Biochemist: The target is a bacterial SCP2 domain-containing protein: MASITHDLIEIAYKRFVEELPALEKLRLVARLELRGRGDVQVFRVSAPGPEISKGEPEDSRIEISVPRADFNDLADADLEHWHAAFEHGVVRVGGDPGVIRLLGGVIAKHEARTKLKKGR

The starting binder is a nanobody: QVQLVESGGGLVQAGGSLRLSCVVSGSISRPYIMGWYRQAPGKQRELVAAIIGRTKERYVDSVKGRFTISKDNAKKTVYLQMNSLKPEDTADYFCNLTDLRDLDRSVWGQGTQVTVSS

Structural biologist: All the structures and outcomes here are model predictions, with no experimental test behind them.

Biochemist: Numbering sequentially along each chain, the first design changes G to P at binder position 53, in CDR2. What does the glycine touch?

Structural biologist: That is unclear, because the starting binder has no reliable placement on the target. The design scores below the start, and proline leaves the placement unresolved.

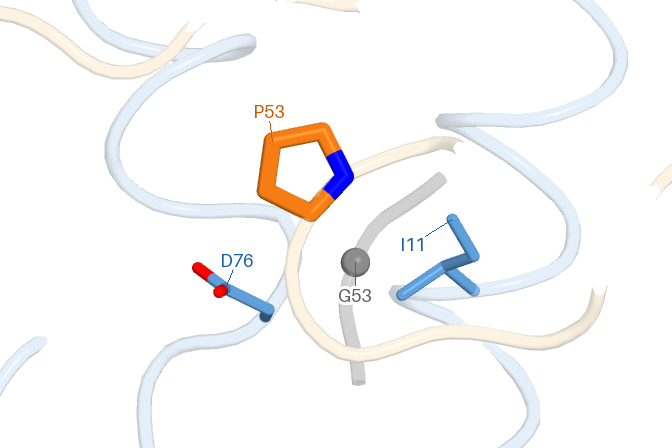
G to P at position 53 near target I11 and D76, with the old side chain gray, the new one orange and target residues blue. Each close-up shows one of several predicted models, with close polar atoms joined by dashes; the text goes by what most predictions agree on, which may be fewer bonds.

Biochemist: What about I to T at position 33, in CDR1?

Structural biologist: I33 has no dependable contacts either. The predicted effect is negative, and with the complex still uncertain, no contact explains why.

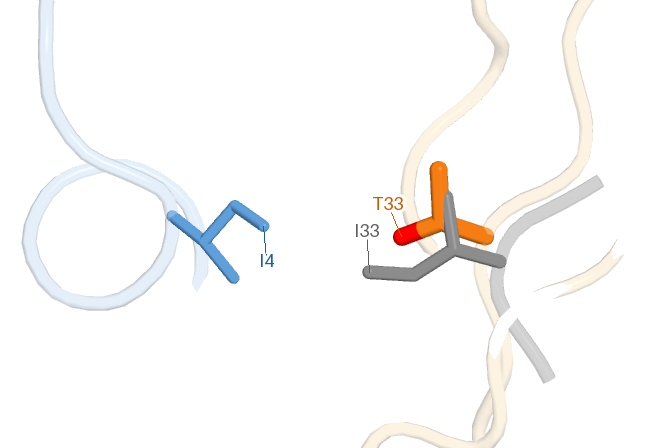
I to T at position 33, with target I4.

Biochemist: Next come P to R at position 31 and I to V at 33, in CDR1, plus R to F at 54, in CDR2.

Structural biologist: None of the original residues has a known partner. This design comes out behind in the prediction and remains unplaced, so I cannot separate the mutations' effects.

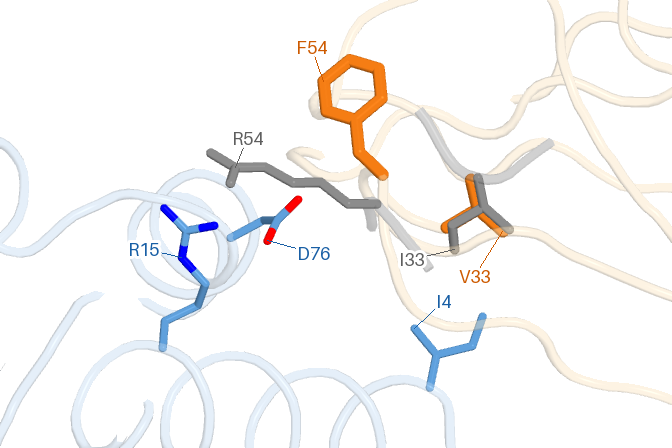
R to F at position 54 and I to V at 33, with target I4, R15 and D76.

Biochemist: And I to Y at position 33 with R to S at 54?

Structural biologist: From the same uncertain start, predicted affinity is lower. Adding a ring and removing a positive charge yields no trustworthy interface.

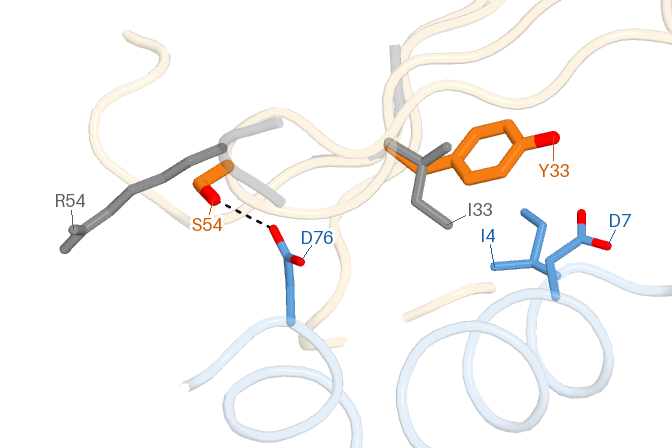
R to S at position 54 and I to Y at 33, with target I4, D7 and D76, the old binder overlaid on the new pose.

Biochemist: Suppose R to S at position 54 comes with K to H at 56, also in CDR2, and L to I at 103, in CDR3?

Structural biologist: Their original contacts are likewise unknown. The combination scores below the start, again without a settled position to interpret.

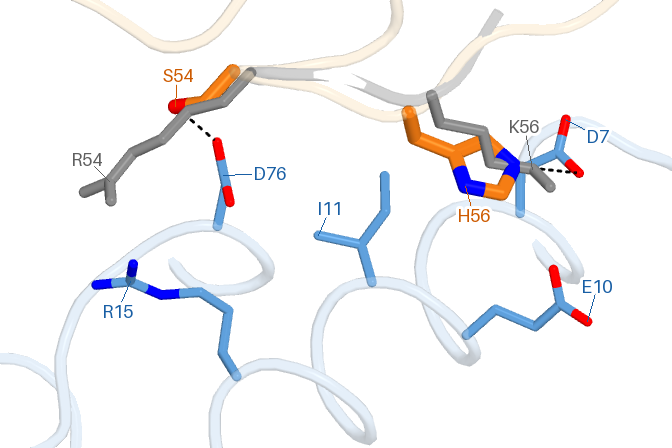
K to H at position 56 and R to S at 54, with target D7, E10, I11, R15 and D76.

Biochemist: How does I to P at position 33 fare?

Structural biologist: It replaces the same unplaced isoleucine and comes out behind in the prediction. Proline restricts the backbone, but I have no reliable structure to tie that to the result.

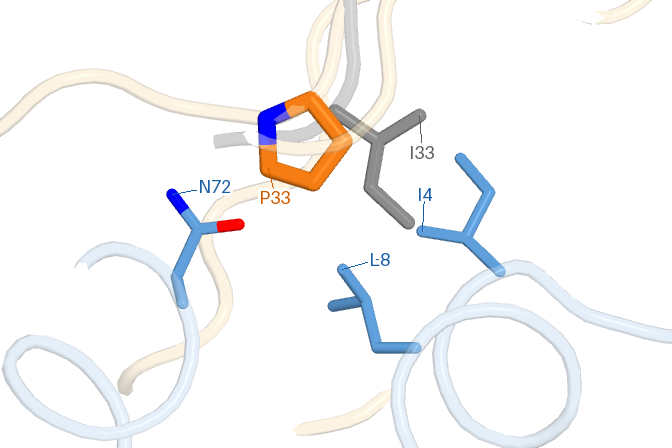
I to P at position 33, with target I4, L8 and N72, the old binder overlaid on the new pose.

Biochemist: Now take P to R at position 31 alone.

Structural biologist: P31 has no established partner. Predicted affinity is much higher, and this design becomes the incumbent. The binder now sits in a credible position, with R31 hydrogen-bonding to the backbone of target D73. A long, positive side chain probably suits this acidic area, and losing proline may also free the loop. The earlier design containing R31 also changed positions 33 and 54, which apparently canceled the benefit.

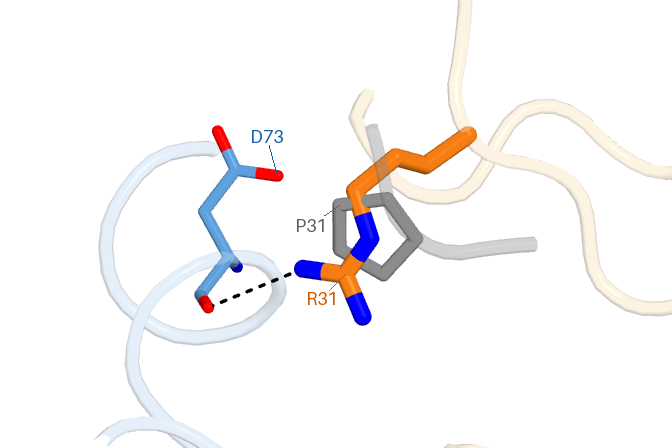
P to R at position 31, with target D73.

Biochemist: On that incumbent, what does R to N at position 101 do?

Structural biologist: R101, in CDR3, forms salt bridges with target D70 and D73, rests against A69 and D73, and hydrogen-bonds to the A69 backbone. The predicted effect is strongly negative. The binder loses its defined placement, probably because short, neutral asparagine cannot bridge those acids.

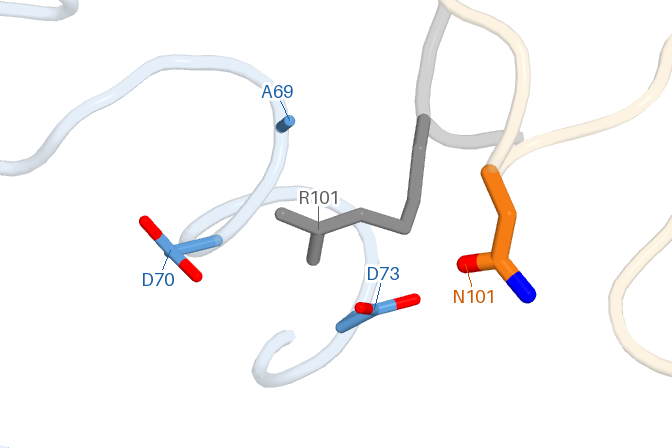
R to N at position 101, with target A69, D70 and D73, the variant overlaid on the earlier pose.

Biochemist: And G to A at position 53?

Structural biologist: In the incumbent, G53 only grazes target D76. The design scores about level, so glycine stays. Alanine's methyl group meets target I11 and D76, but the extra contact brings no evident gain.

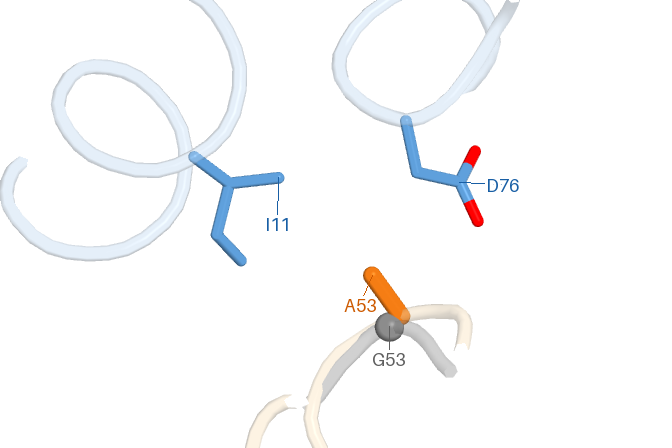
G to A at position 53, with target I11 and D76.

Biochemist: What about E to L at position 57 with R to K at 58, both in CDR2?

Structural biologist: E57 makes no consistent contact. R58 forms a salt bridge with target D7, lies against A2 and hydrogen-bonds to its backbone. The pair scores above the incumbent and replaces it. K58 keeps the bridge and hydrogen bond while nestling against target M1 and D7, and the binder's framework V60 now meets M1. L57 stays out of steady contact. Lysine may fit better, or removing a negative charge may help near an acidic surface; the credit cannot be divided.

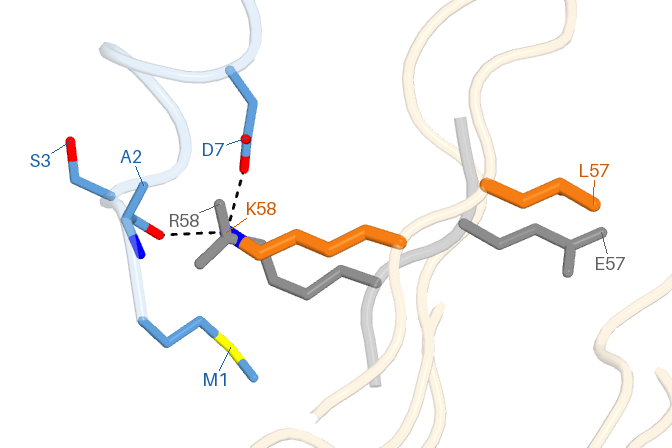
R to K at position 58 and E to L at 57, with target M1, A2, S3 and D7.

Biochemist: Then there is I to L at position 33 with L to W at 100.

Structural biologist: I33 brushes target I4. L100, in CDR3, sits against target L8 and N72, and its backbone hydrogen-bonds to N72. This design comes out far behind in the prediction. Locally it looks fine: L33 leans on I4, while W100 keeps leucine's contacts and adds a hydrogen bond to the N72 backbone. But binder R31 trades its bonds to target D73 for a salt bridge with D76, and binder I52 loses target L8. Either mutation could be shifting the neighboring loops.

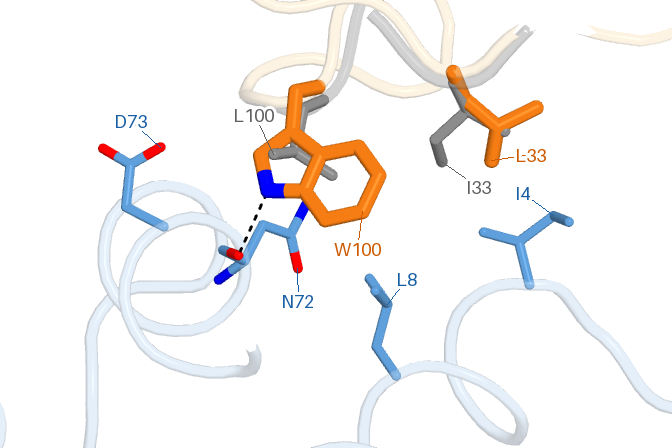
L to W at position 100 and I to L at 33, with target I4, L8, N72 and D73.

Biochemist: What happens with I to F at position 33?

Structural biologist: The isoleucine has just that light touch on target I4. With phenylalanine, predicted affinity is far lower and the placement becomes unreliable. Since smaller replacements also fared poorly in the starting binder, I suspect isoleucine's particular shape supports the loops.

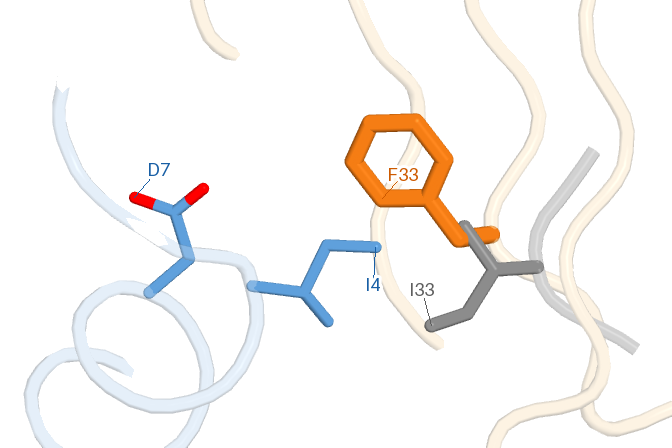
I to F at position 33, with target I4 and D7.

Biochemist: Now three CDR2 mutations: G to P at position 53, T to H at 55 and K to N at 56.

Structural biologist: G53 and T55 skim target D76. K56 lies along target D7 and I11 and forms a salt bridge with E10. The predicted effect is positive, making this the incumbent. N56 gives up the bridge, keeps I11 and hydrogen-bonds to D76, which P53 and H55 still only skim. Binder K58 gains target I4. Meanwhile binder R54 stops pressing against D76 and moves away from target R15, a like charge, and R31 loses its hydrogen bond to the D73 backbone. Less repulsion and a reshaped loop may explain the gain, though no mutation is isolated. Proline alone scored below the start, so context seems to matter.

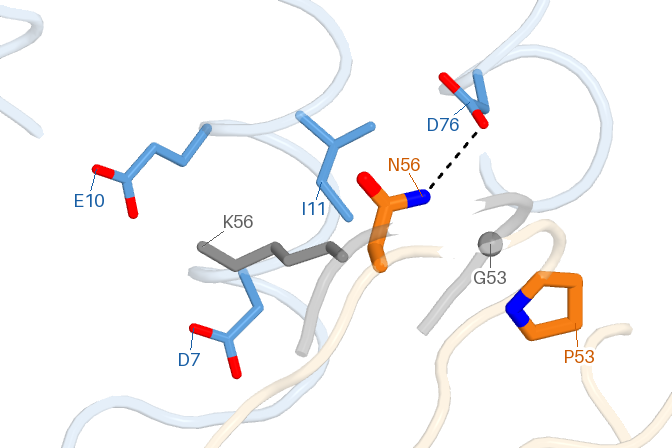
K to N at position 56 and G to P at 53, with target D7, E10, I11 and D76.

Biochemist: How about L to Y at position 100?

Structural biologist: L100 now rests on target N72, keeping its backbone hydrogen bond. Tyrosine scores far below the incumbent, and the model no longer places the binder with confidence. The ring may fit poorly where leucine sits.

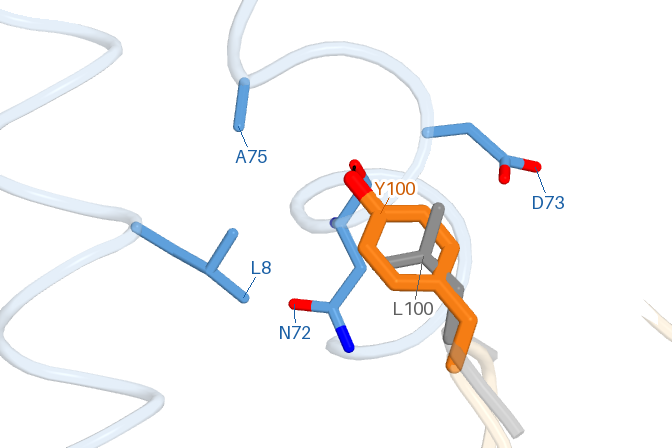
L to Y at position 100, with target L8, N72, D73 and A75.

Biochemist: And I to V at position 52, in CDR2, with R to K at 101?

Structural biologist: I52 contacts target D7 and I11, while R101 still holds A69, D70 and D73. Predicted affinity drops a long way. V52 keeps only I11, and K101 touches A69 and D73 without the salt bridges or hydrogen bond. Binder R54 and N56 lose their hydrogen bonds to target D76. Binder R31 gains bonds to D73 and D76, and P53 meets target L8, but these do not compensate. Arginine's broad guanidinium group probably offers more than charge, although valine may share the blame.

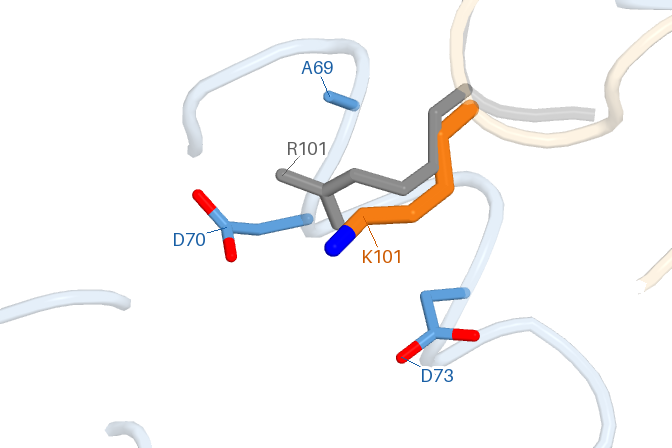
R to K at position 101, with target A69, D70 and D73.

Biochemist: What does L to S at position 100 give?

Structural biologist: Starting from the same leucine against target N72, the design falls well behind in the prediction and has no dependable placement. Serine could supply the same backbone bond, so the side chain seems to matter. With both larger and smaller residues faring poorly, a medium-sized hydrophobic one looks preferred.

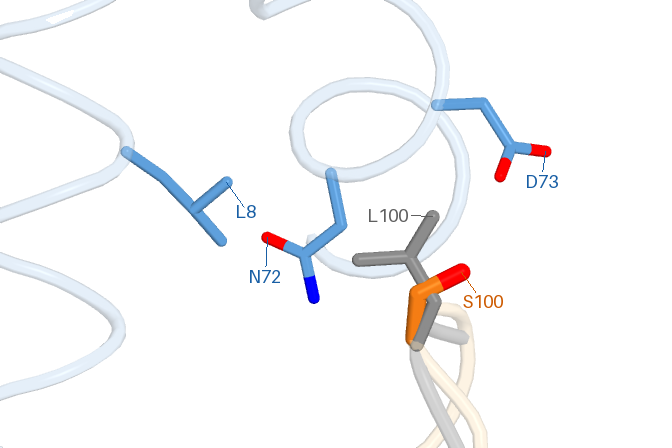
L to S at position 100, with target L8, N72 and D73.

Biochemist: Which design is best overall?

Structural biologist: The one carrying R31, P53, H55, N56, L57 and K58. It scores far above the start and has a confidently predicted interface: QVQLVESGGGLVQAGGSLRLSCVVSGSISRRYIMGWYRQAPGKQRELVAAIIPRHNLKYVDSVKGRFTISKDNAKKTVYLQMNSLKPEDTADYFCNLTDLRDLDRSVWGQGTQVTVSS

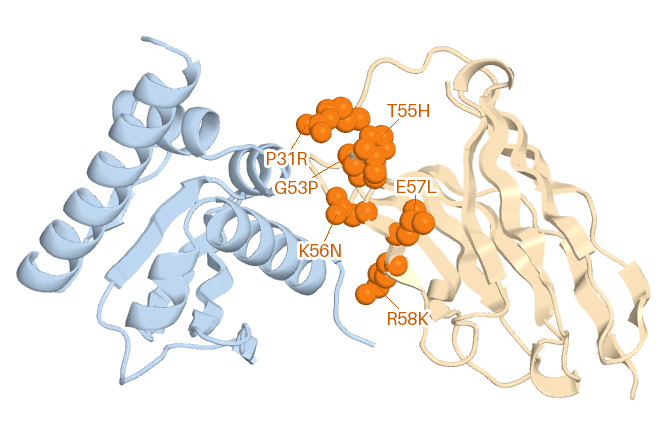
The final complex, with the target pale blue, the binder pale orange and side chains that differ from the start as orange spheres.

Biochemist: So what does this target want from a binder?

Structural biologist: The predictions favor positive side chains facing its aspartates: arginine at binder position 31 for D73, arginine at 101 for D70 and D73, and lysine at 58 for D7. Conversely, binder D102 pairs with target R37, while N56 and the R54 backbone hydrogen-bond to target D76.

They also favor aliphatic side chains around those bonds: binder I52 against target D7 and I11, L100 against N72, L103 against I4, and framework L47 and V60 against M1. They disfavor replacing I33, putting a ring or serine at 100, and swapping out R101, with even the lysine design scoring poorly. Added local contacts do not seem to pay when established bonds nearby are lost.